# Antibody substitutions against ribosomal protein uL23

The target was large ribosomal subunit protein uL23 from Syntrophus aciditrophicus.

Target sequence: MTELHQIVKRMLVTEKSTLEKDEKNKYYFEVDRRANKIEIRKAVERLLKVTVDDVHVINIKGKKKRTGRIIGKRRDWKKAVVTLAQGNTIDIYHGV

Starting antibody Fv, numbered sequentially along each chain: VH: EVQLVESGGGLVQPDGSLRLSCAVSGYSLRGKVYVNWIRQAPGKGLEWVASVARSASPYYNPSVKGRITISRDDSKNTFYLQMNSLRAEDTAVYYCAREGSRLFVISLDVWGQGTLVTVSS VL: DIQLTQSPSSLSASVGDRVTITCRASQSISGFFGNVLNWYQQKPGKAPKLLIYAASTLQSGVPSRFSGSGSGTDFTLTISSLQPEDFATYYCQQVYSVTATFGQGTKVEIK

Predicted starting complex, target first:
Amino acid sequence: MTELHQIVKRMLVTEKSTLEKDEKNKYYFEVDRRANKIEIRKAVERLLKVTVDDVHVINIKGKKKRTGRIIGKRRDWKKAVVTLAQGNTIDIYHGV
Amino acid sequence: EVQLVESGGGLVQPDGSLRLSCAVSGYSLRGKVYVNWIRQAPGKGLEWVASVARSASPYYNPSVKGRITISRDDSKNTFYLQMNSLRAEDTAVYYCAREGSRLFVISLDVWGQGTLVTVSS
Amino acid sequence: DIQLTQSPSSLSASVGDRVTITCRASQSISGFFGNVLNWYQQKPGKAPKLLIYAASTLQSGVPSRFSGSGSGTDFTLTISSLQPEDFATYYCQQVYSVTATFGQGTKVEIK
């Protein structure tokens, strides 16, 4: 089973995540719902070429959404909060 | 300039052991970038053997798992590949190759010259 | 697990010809961050040299006559105008999984 690119789905970049990046060296990712902390750590270190101190996972419930008489639910997903070792950073928006 | 130099190849008897070295120069060893071992049997294609970095768990090809272990000497900037219970099918040129530093990309952008391992009686 | 099959296994071509080599994966190897397929050139007695990464991105220092394309399961390396120094064996490599695999190689002979 292919793990690396199935495990890390995208990096989450919001104003909140940017502040925690700058203050606490923490980075946020959407990850495969089946992935455990060990798999997430390996994938992030392998793909982003960084050293990871800690991984924390959060299961995010999809919010209910009303469209007329139809009540739907957004997809549940898993968020990983990844703390990088001192001296490690990720900047995928740095130009060029 | 990044350079990788393999050594330690030679003639060895079946079921014997051999330790290969990959000496790395010209880049930081903070454990961010993997070195890969790739082998090529005479007249055959390329086969991935193992991946190693300073700060992360190594990865091994299942075909060699249990017979190969990796160690390193940080003071010499060198990775070692310990090969045990050698078989005729392990005869190959062994290359070490560095992964590039680009995010989300795993590619082998710098290669050593290779070291020949011959397993025969 | 992921098998790569190259076509053809060998070919002969003249200087100036357009050469196309294909690589087919046993499953899709497109990830969220793009296609994870590399191309290498290996000349006799030498180590392989990276030509193309991420299916289509040319490695620094590689002549522009080399190009890569494709996605999913089907990938192509093209040499737009074959030169005498392009006599070599070409390998594709997937890095979608931690168990990286190479294609069996395509030998290009120049008359």
């Amino acid at each position: 089973m292919t793990e690396l690119h199935q495990i890390v789905k995208r990096m989450l970049v919001t104003e909140k995540s940017t502040l925690e990046k700058d203050e606490k060296n923490k980075y946020y990712f959407e990850v495969d719902r089946r992935a455990n902390k060990i798999e997430i750590r390996k994938a992030v270190e392998r793909l982003l070429k960084v050293t990871v101190d800690d991984v924390h996972v959060i299961n995010i419930k999809g919010k209910k959404k009303r469209t007329g008489r139809i009540i739907g639910k957004r997809r549940d997903w898993k968020k990983a909060v990844v703390t990088l070792a001192q001296g490690n950073t990720i900047d995928i928006y740095h130009g060029v | 300039e990044v350079q990788l130099v393999e050594s330690g190849g030679g003639l060895v008897q079946p079921d014997g052991s051999l330790r290969l070295s990959c000496a790395v120069s010209g880049y930081s060893l903070r454990g961010k970038v993997y070195v890969n071992w790739i082998r090529q049997a005479p007249g055959k294609g390329l086969e991935w053997v193992a991946s190693v970095a300073r700060s992360a768990s190594p990865y091994y090809n299942p075909s060699v798992k249990g017979r190969i272990t990796i160690s390193r000497d940080d003071s010499k900037n060198t990775f070692y590949l310990q090969m045990n219970s050698l078989r005729a099918e392990d005869t190959a040129v062994y290359y070490c190759a560095r992964e590039g530093s680009r995010l989300f990309v795993i590619s082998l952008d710098v290669w050593g010259q290779g070291t020949l391992v011959t397993v025969s009686s | 697990d992921i098998q790569l099959t190259q076509s053809p296994s060998s070919l002969s071509a003249s200087v100036g010809d357009r050469v196309t080599i294909t690589c087919r994966a046993s499953q899709s190897i497109s990830g969220f961050f793009g296609n994870v397929l590399n191309w290498y050139q290996q000349k006799p007695g030498k180590a392989p040299k990276l030509l193309i990464y991420a299916a289509s991105t040319l490695q620094s220092g590689v002549p522009s006559r080399f190009s890569g394309s494709g996605s999913g399961t089907d990938f192509t390396l093209t040499i737009s105008s074959l030169q005498p120094e392009d006599f070599a064996t070409y390998y594709c490599q997937q890095v979608y999984s931690v168990t990286a695999t190479f294609g069996q190689g395509t030998k290009v002979e120049i008359k």

All structures and binding outcomes here were computed, and none was measured.

## Design 1: heavy-chain R30P/A53S/A56G and light-chain V98T

These substitutions were expected to reduce affinity relative to the starting antibody, which remained the current lead. Neither antibody had a reliably modelled binding position, so contacts could not explain the difference.

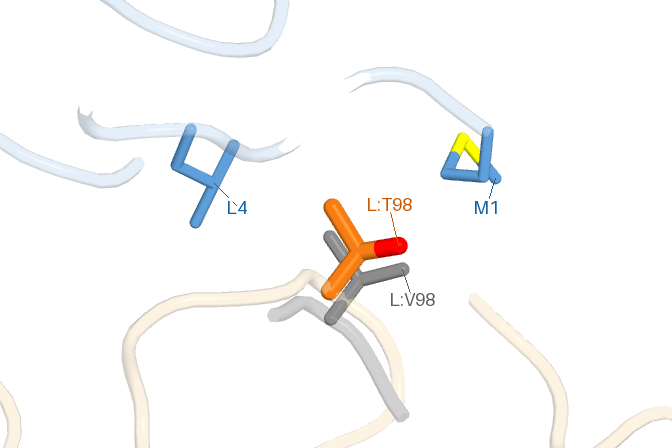
Light-chain V98T near target M1 and L4, with the old side chain gray, the new one orange and target residues blue. Throughout, dashed lines are the polar contacts of just the one model drawn; some don't hold up in repeat predictions, and the text doesn't count them.

## Design 2: heavy-chain L103W

L103W gave a better predicted binder and became the current lead. The complex could now be modelled with confidence, with the CDR-H3 tryptophan against target L48, I90, D91 and G95. Its broad ring probably covered this partly hydrophobic patch more fully than leucine could.

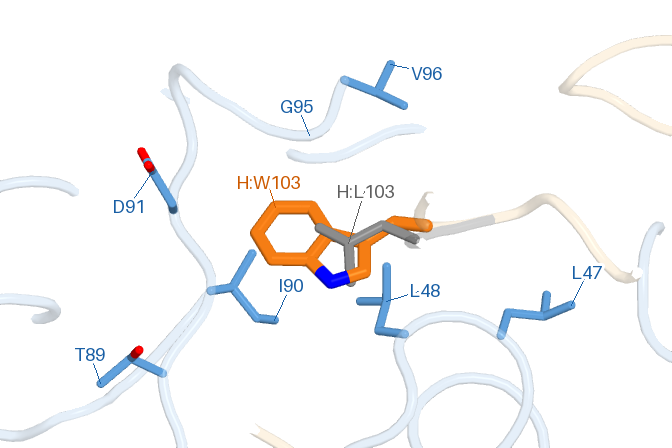
Heavy-chain L103W with target L48, I90, D91 and G95.

## Design 3: heavy-chain K32H

K32H was expected to enhance affinity and was carried forward. In CDR-H1, lysine had rested against target K49 and hydrogen-bonded to target T51. Histidine kept only the K49 contact, so the contacts did not account for the gain.

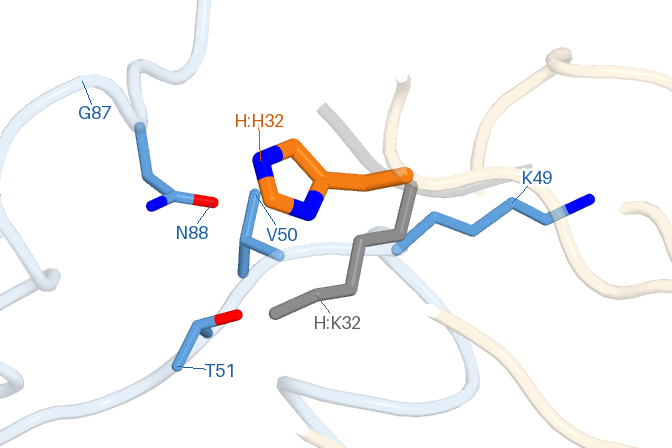
Heavy-chain K32H with target K49, V50 and T51.

## Design 4: heavy-chain Y34G and light-chain S30D/F32H/Y96D

This was a much poorer predicted binder, with no reliable placement, and was discarded. Heavy-chain Y34 had contacted target R46. Light-chain F32 had lain against target Q6 and K9, and light-chain Y96 against target E3, H5 and Q6. Stripping away so much aromatic surface at once may have undermined the interface.

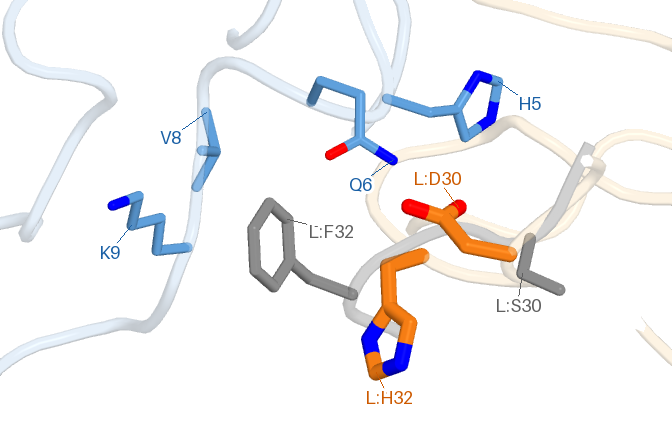
Light-chain F32H/S30D, overlaid on the earlier pose, with target H5, Q6, V8 and K9.

## Design 5: heavy-chain S51A/Y59Q/G100D/W103D

Predicted affinity fell sharply, and the current lead stood. The model no longer settled on a binding position. Heavy-chain S51 and Y59 had bordered target R46, and the heavy-chain G100 backbone had bonded to target K49. W103D was a plausible but unisolated cause, putting a small acid where a large ring had met target L48, I90 and the acidic D91.

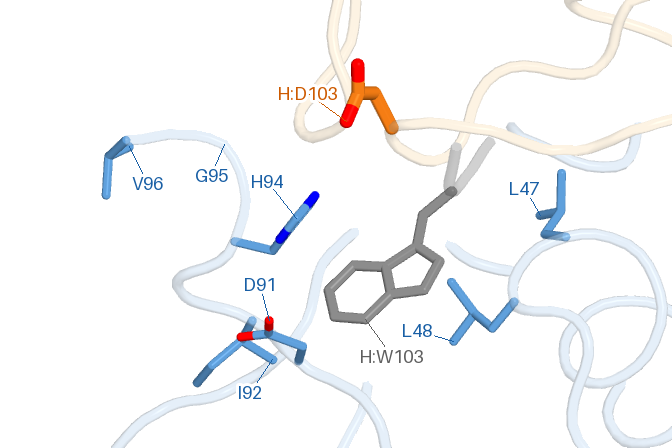
Heavy-chain W103D with target L47, L48, D91 and G95.

## Design 6: heavy-chain R54Y and light-chain G31T/F33Y/Y96W

Together these were expected to enhance affinity, and all were kept. In the light chain, T31 packed against target H5, which glycine had only grazed. Y33 gave up phenylalanine's contacts with target V8 and K9, but stayed on R10 and hydrogen-bonded to the M11 backbone. W96 still covered target E3, H5 and Q6, though without tyrosine's hydrogen bonds.

Heavy-chain position 54 made no lasting contact before or after. The light-chain changes thus seemed the likelier source of the gain, though none was tested alone.

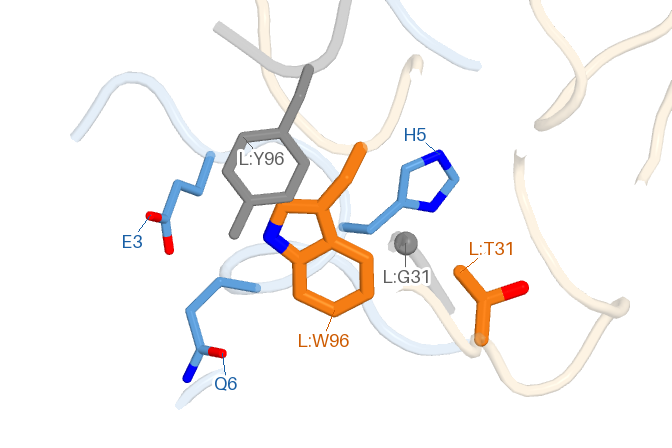
Light-chain Y96W/G31T with target E3, H5 and Q6.

## Design 7: heavy-chain Y34D

Y34D left predicted affinity about the same and was not adopted. Tyrosine had packed against target R46 and K49, whereas aspartate left R46 and formed a salt bridge with K49. Charge pairing may have roughly repaid the lost packing.

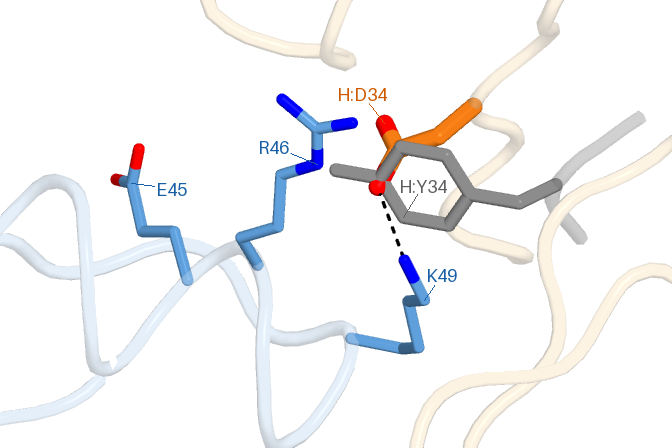
Heavy-chain Y34D with target E45, R46 and K49.

## Design 8: heavy-chain R102Q

With R102Q, the antibody was a comparable predicted binder, so the current lead stayed. Arginine had bonded to target K49 through its own backbone, while glutamine only brushed target K49 and H94. The arginine side chain apparently contributed little.

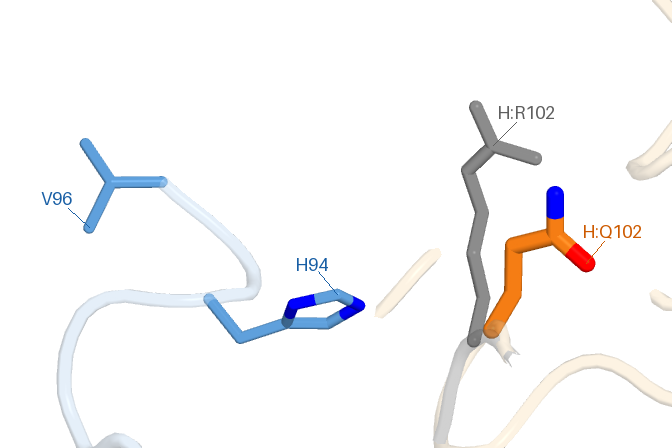
Heavy-chain R102Q with target H94 and V96.

## Design 9: heavy-chain F104Q

F104Q was expected to reduce affinity greatly and was rejected. This CDR-H3 phenylalanine had nestled against target H5, V8, L47 and L48, with a backbone hydrogen bond to L47. Glutamine lost that bond and made only glancing contact with target L47, L48 and H94. A flexible polar side chain seemed a poor fit for this largely hydrophobic site.

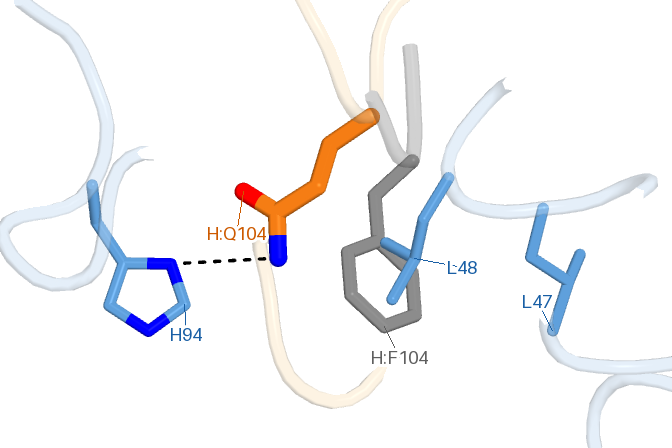
Heavy-chain F104Q, with the old binder overlaid on the new pose, beside target L47, L48 and H94.

## Design 10: heavy-chain S55N/Y59A and light-chain S97Q/V98P

The result was a far poorer predicted binder and was dropped. Heavy-chain N55 lost a faint contact with target T51, and heavy-chain A59 lost the packing on target R46. In CDR-L3, light-chain Q97 loosened the contact with target E3, while light-chain P98 lost both packing on target L4 and a backbone bond with T2. Proline lacks an amide hydrogen and restricts loop shape, which may have contributed.

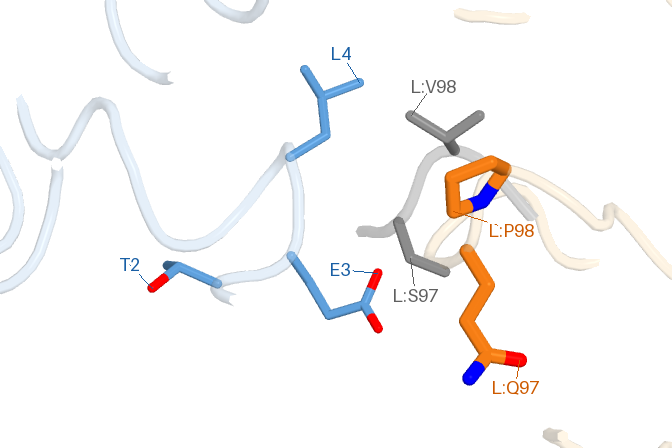
Light-chain V98P/S97Q with target T2, E3 and L4.

## Design 11: heavy-chain G100V

G100V was expected to enhance affinity, making this design the current lead. Valine lost glycine's backbone bond to target K49 and scarcely touched that residue. However, heavy-chain S101 gained packing on K49 and a hydrogen bond to the target L47 backbone, and heavy-chain S51 bonded to target R46. The benefit may have been indirect, with branched valine steadying CDR-H3.

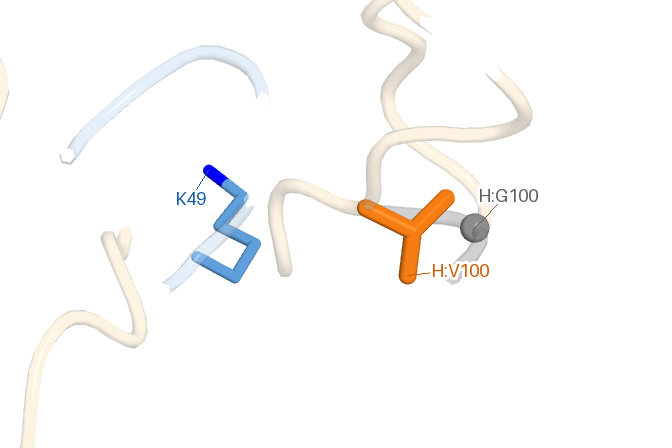
Heavy-chain G100V with target K49.

## Design 12: heavy-chain H32R/Y34E and light-chain Y33S/V95T

Predicted affinity was essentially unchanged, and none of these was kept. Heavy-chain H32 had by now regained a hydrogen bond to target T51; arginine preserved it and added bonds to the target K49 and V50 backbone. Heavy-chain E34 traded packing on target R46 for a salt bridge with K49. Light-chain S33 lost its hold on target R10 and M11, and light-chain position 95 still only skimmed target H5. Gains and losses may have cancelled.

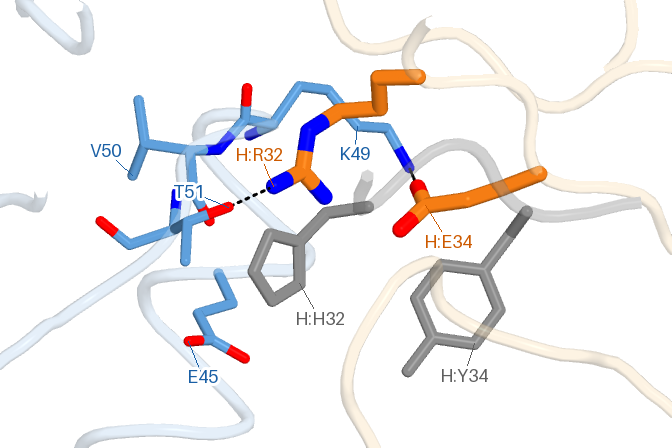
Heavy-chain H32R/Y34E, with the old binder overlaid on the new pose, beside target E45, K49, V50 and T51.

## Design 13: light-chain F32Y

F32Y made no appreciable difference to predicted affinity, so phenylalanine stayed. Both CDR-L1 rings lay against target R10, and the added hydroxyl found no hydrogen-bond partner on the target.

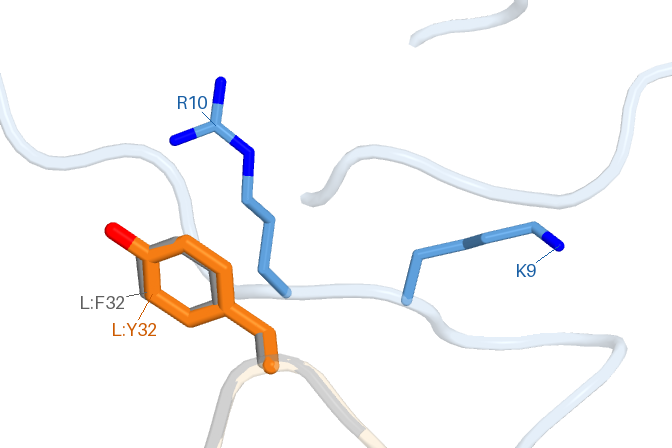
Light-chain F32Y with target K9 and R10.

## Design 14: heavy-chain Y34F/S51L and light-chain Y33Q/S97V

This combination was expected to reduce affinity and was set aside. Heavy-chain F34 packed on target R46 and K49, and light-chain V97 kept the contact with target E3. Heavy-chain L51, however, could not hydrogen-bond to target R46 as serine had, and light-chain Q33 lost the bond to the target M11 backbone. The added packing apparently did not make up for these polar contacts.

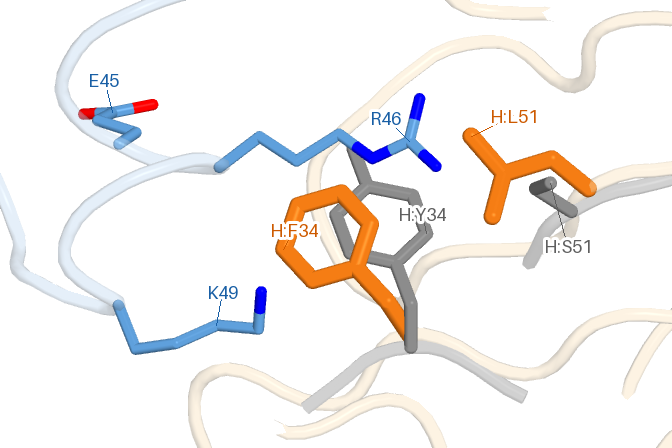
Heavy-chain Y34F/S51L with target E45, R46 and K49.

## Design 15: heavy-chain H32S/V35M and light-chain Y33F/W96Y

These substitutions produced a poorer predicted binder and were not retained. Heavy-chain S32 exchanged histidine's packing on target K49, V50 and T51 for contact with E45 and a bond to the V50 backbone. Heavy-chain position 35 stayed out of contact. The light-chain reversions lost the hydrogen bond to target M11 at position 33, and the target E3 contact and L4 backbone bond at position 96. The cost may have been shared among these losses.

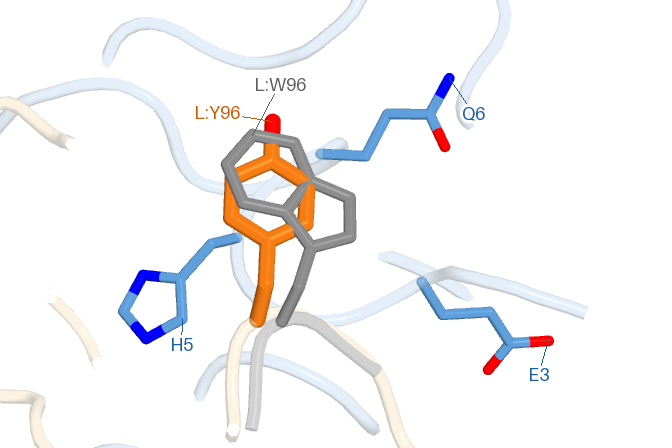
Light-chain W96Y with target E3, H5 and Q6.

## Design 16: heavy-chain V33T/A53S/S55R/I106L

A better predicted binder emerged and became the current lead. In CDR-H2, heavy-chain R55 formed a salt bridge with target E45 where serine had made no steady contact, although it also approached the like-charged target R41. Heavy-chain L106 extended isoleucine's packing on target L47 to R46. Heavy-chain positions 33 and 53 remained out of contact, so R55 and L106 were the likelier contributors.

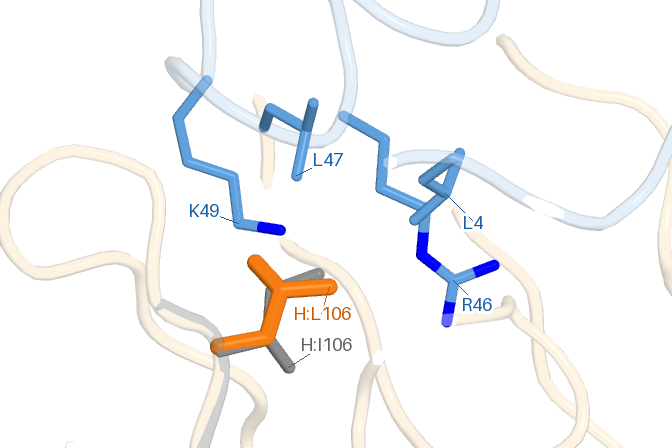
Heavy-chain I106L with target L4, R46, L47 and K49.

## Design 17: heavy-chain S51K/R55Y and light-chain F32M/S97G

These changes were expected to reduce affinity severely, and the current lead was retained. No dependable placement remained. Heavy-chain S51K put a positive charge where serine had bonded to target R46, and R55Y removed the charge paired with target E45. The light-chain substitutions replaced side chains resting on target R10 and E3. Any of these could have contributed.

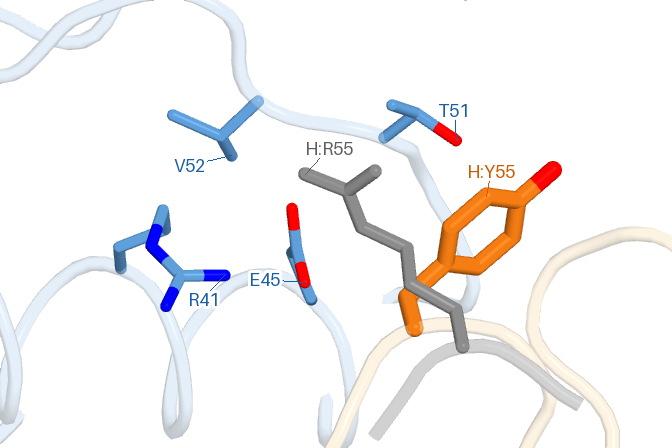
Heavy-chain R55Y, overlaid on the earlier pose, with target R41, E45, T51 and V52.

## The final antibody and what the predictions favor

Design 16 was the best overall, a far better predicted binder than the start, with a confidently modelled interface. It carried heavy-chain K32H/V33T/A53S/R54Y/S55R/G100V/L103W/I106L and light-chain G31T/F33Y/Y96W.

Final sequence: VH: EVQLVESGGGLVQPDGSLRLSCAVSGYSLRGHTYVNWIRQAPGKGLEWVASVSYRASPYYNPSVKGRITISRDDSKNTFYLQMNSLRAEDTAVYYCAREVSRWFVLSLDVWGQGTLVTVSS VL: DIQLTQSPSSLSASVGDRVTITCRASQSISTFYGNVLNWYQQKPGKAPKLLIYAASTLQSGVPSRFSGSGSGTDFTLTISSLQPEDFATYYCQQVWSVTATFGQGTKVEIK

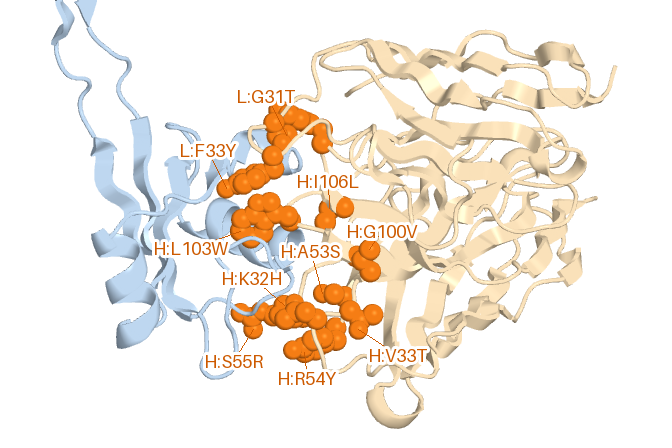
The final complex, with the target pale blue, the antibody pale orange and side chains that differ from the start as orange spheres.

The predictions favored large aromatics in CDR-H3. Heavy-chain W103 ended up against target M11, I90, D91, I92 and H94, and heavy-chain F104 against target M11, F29, L47 and L48. Single substitutions supported both, as well as valine over glycine at heavy-chain 100 and histidine over lysine at heavy-chain 32.

Around the target's charged helix, the favored design offered complementary polar groups: heavy-chain E99 for target R46 and K49, a small hydrogen-bonding serine at heavy-chain 51 for R46, and heavy-chain R55 for E45. Heavy-chain L106 added packing. Light-chain Y33 met target R10 and M11, while light-chain W96 and V98 held the target's N-terminus through packing and backbone bonds. These positions were never varied alone, so their individual roles were less certain.

Heavy-chain 34 tolerated aspartate, heavy-chain 102 glutamine and light-chain 32 tyrosine. The predictions argued most clearly against replacing heavy-chain F104 with a polar side chain such as glutamine. More tentatively, they disfavored removing several interface aromatics together, aspartate at heavy-chain 103, lysine at heavy-chain 51 and proline at light-chain 98.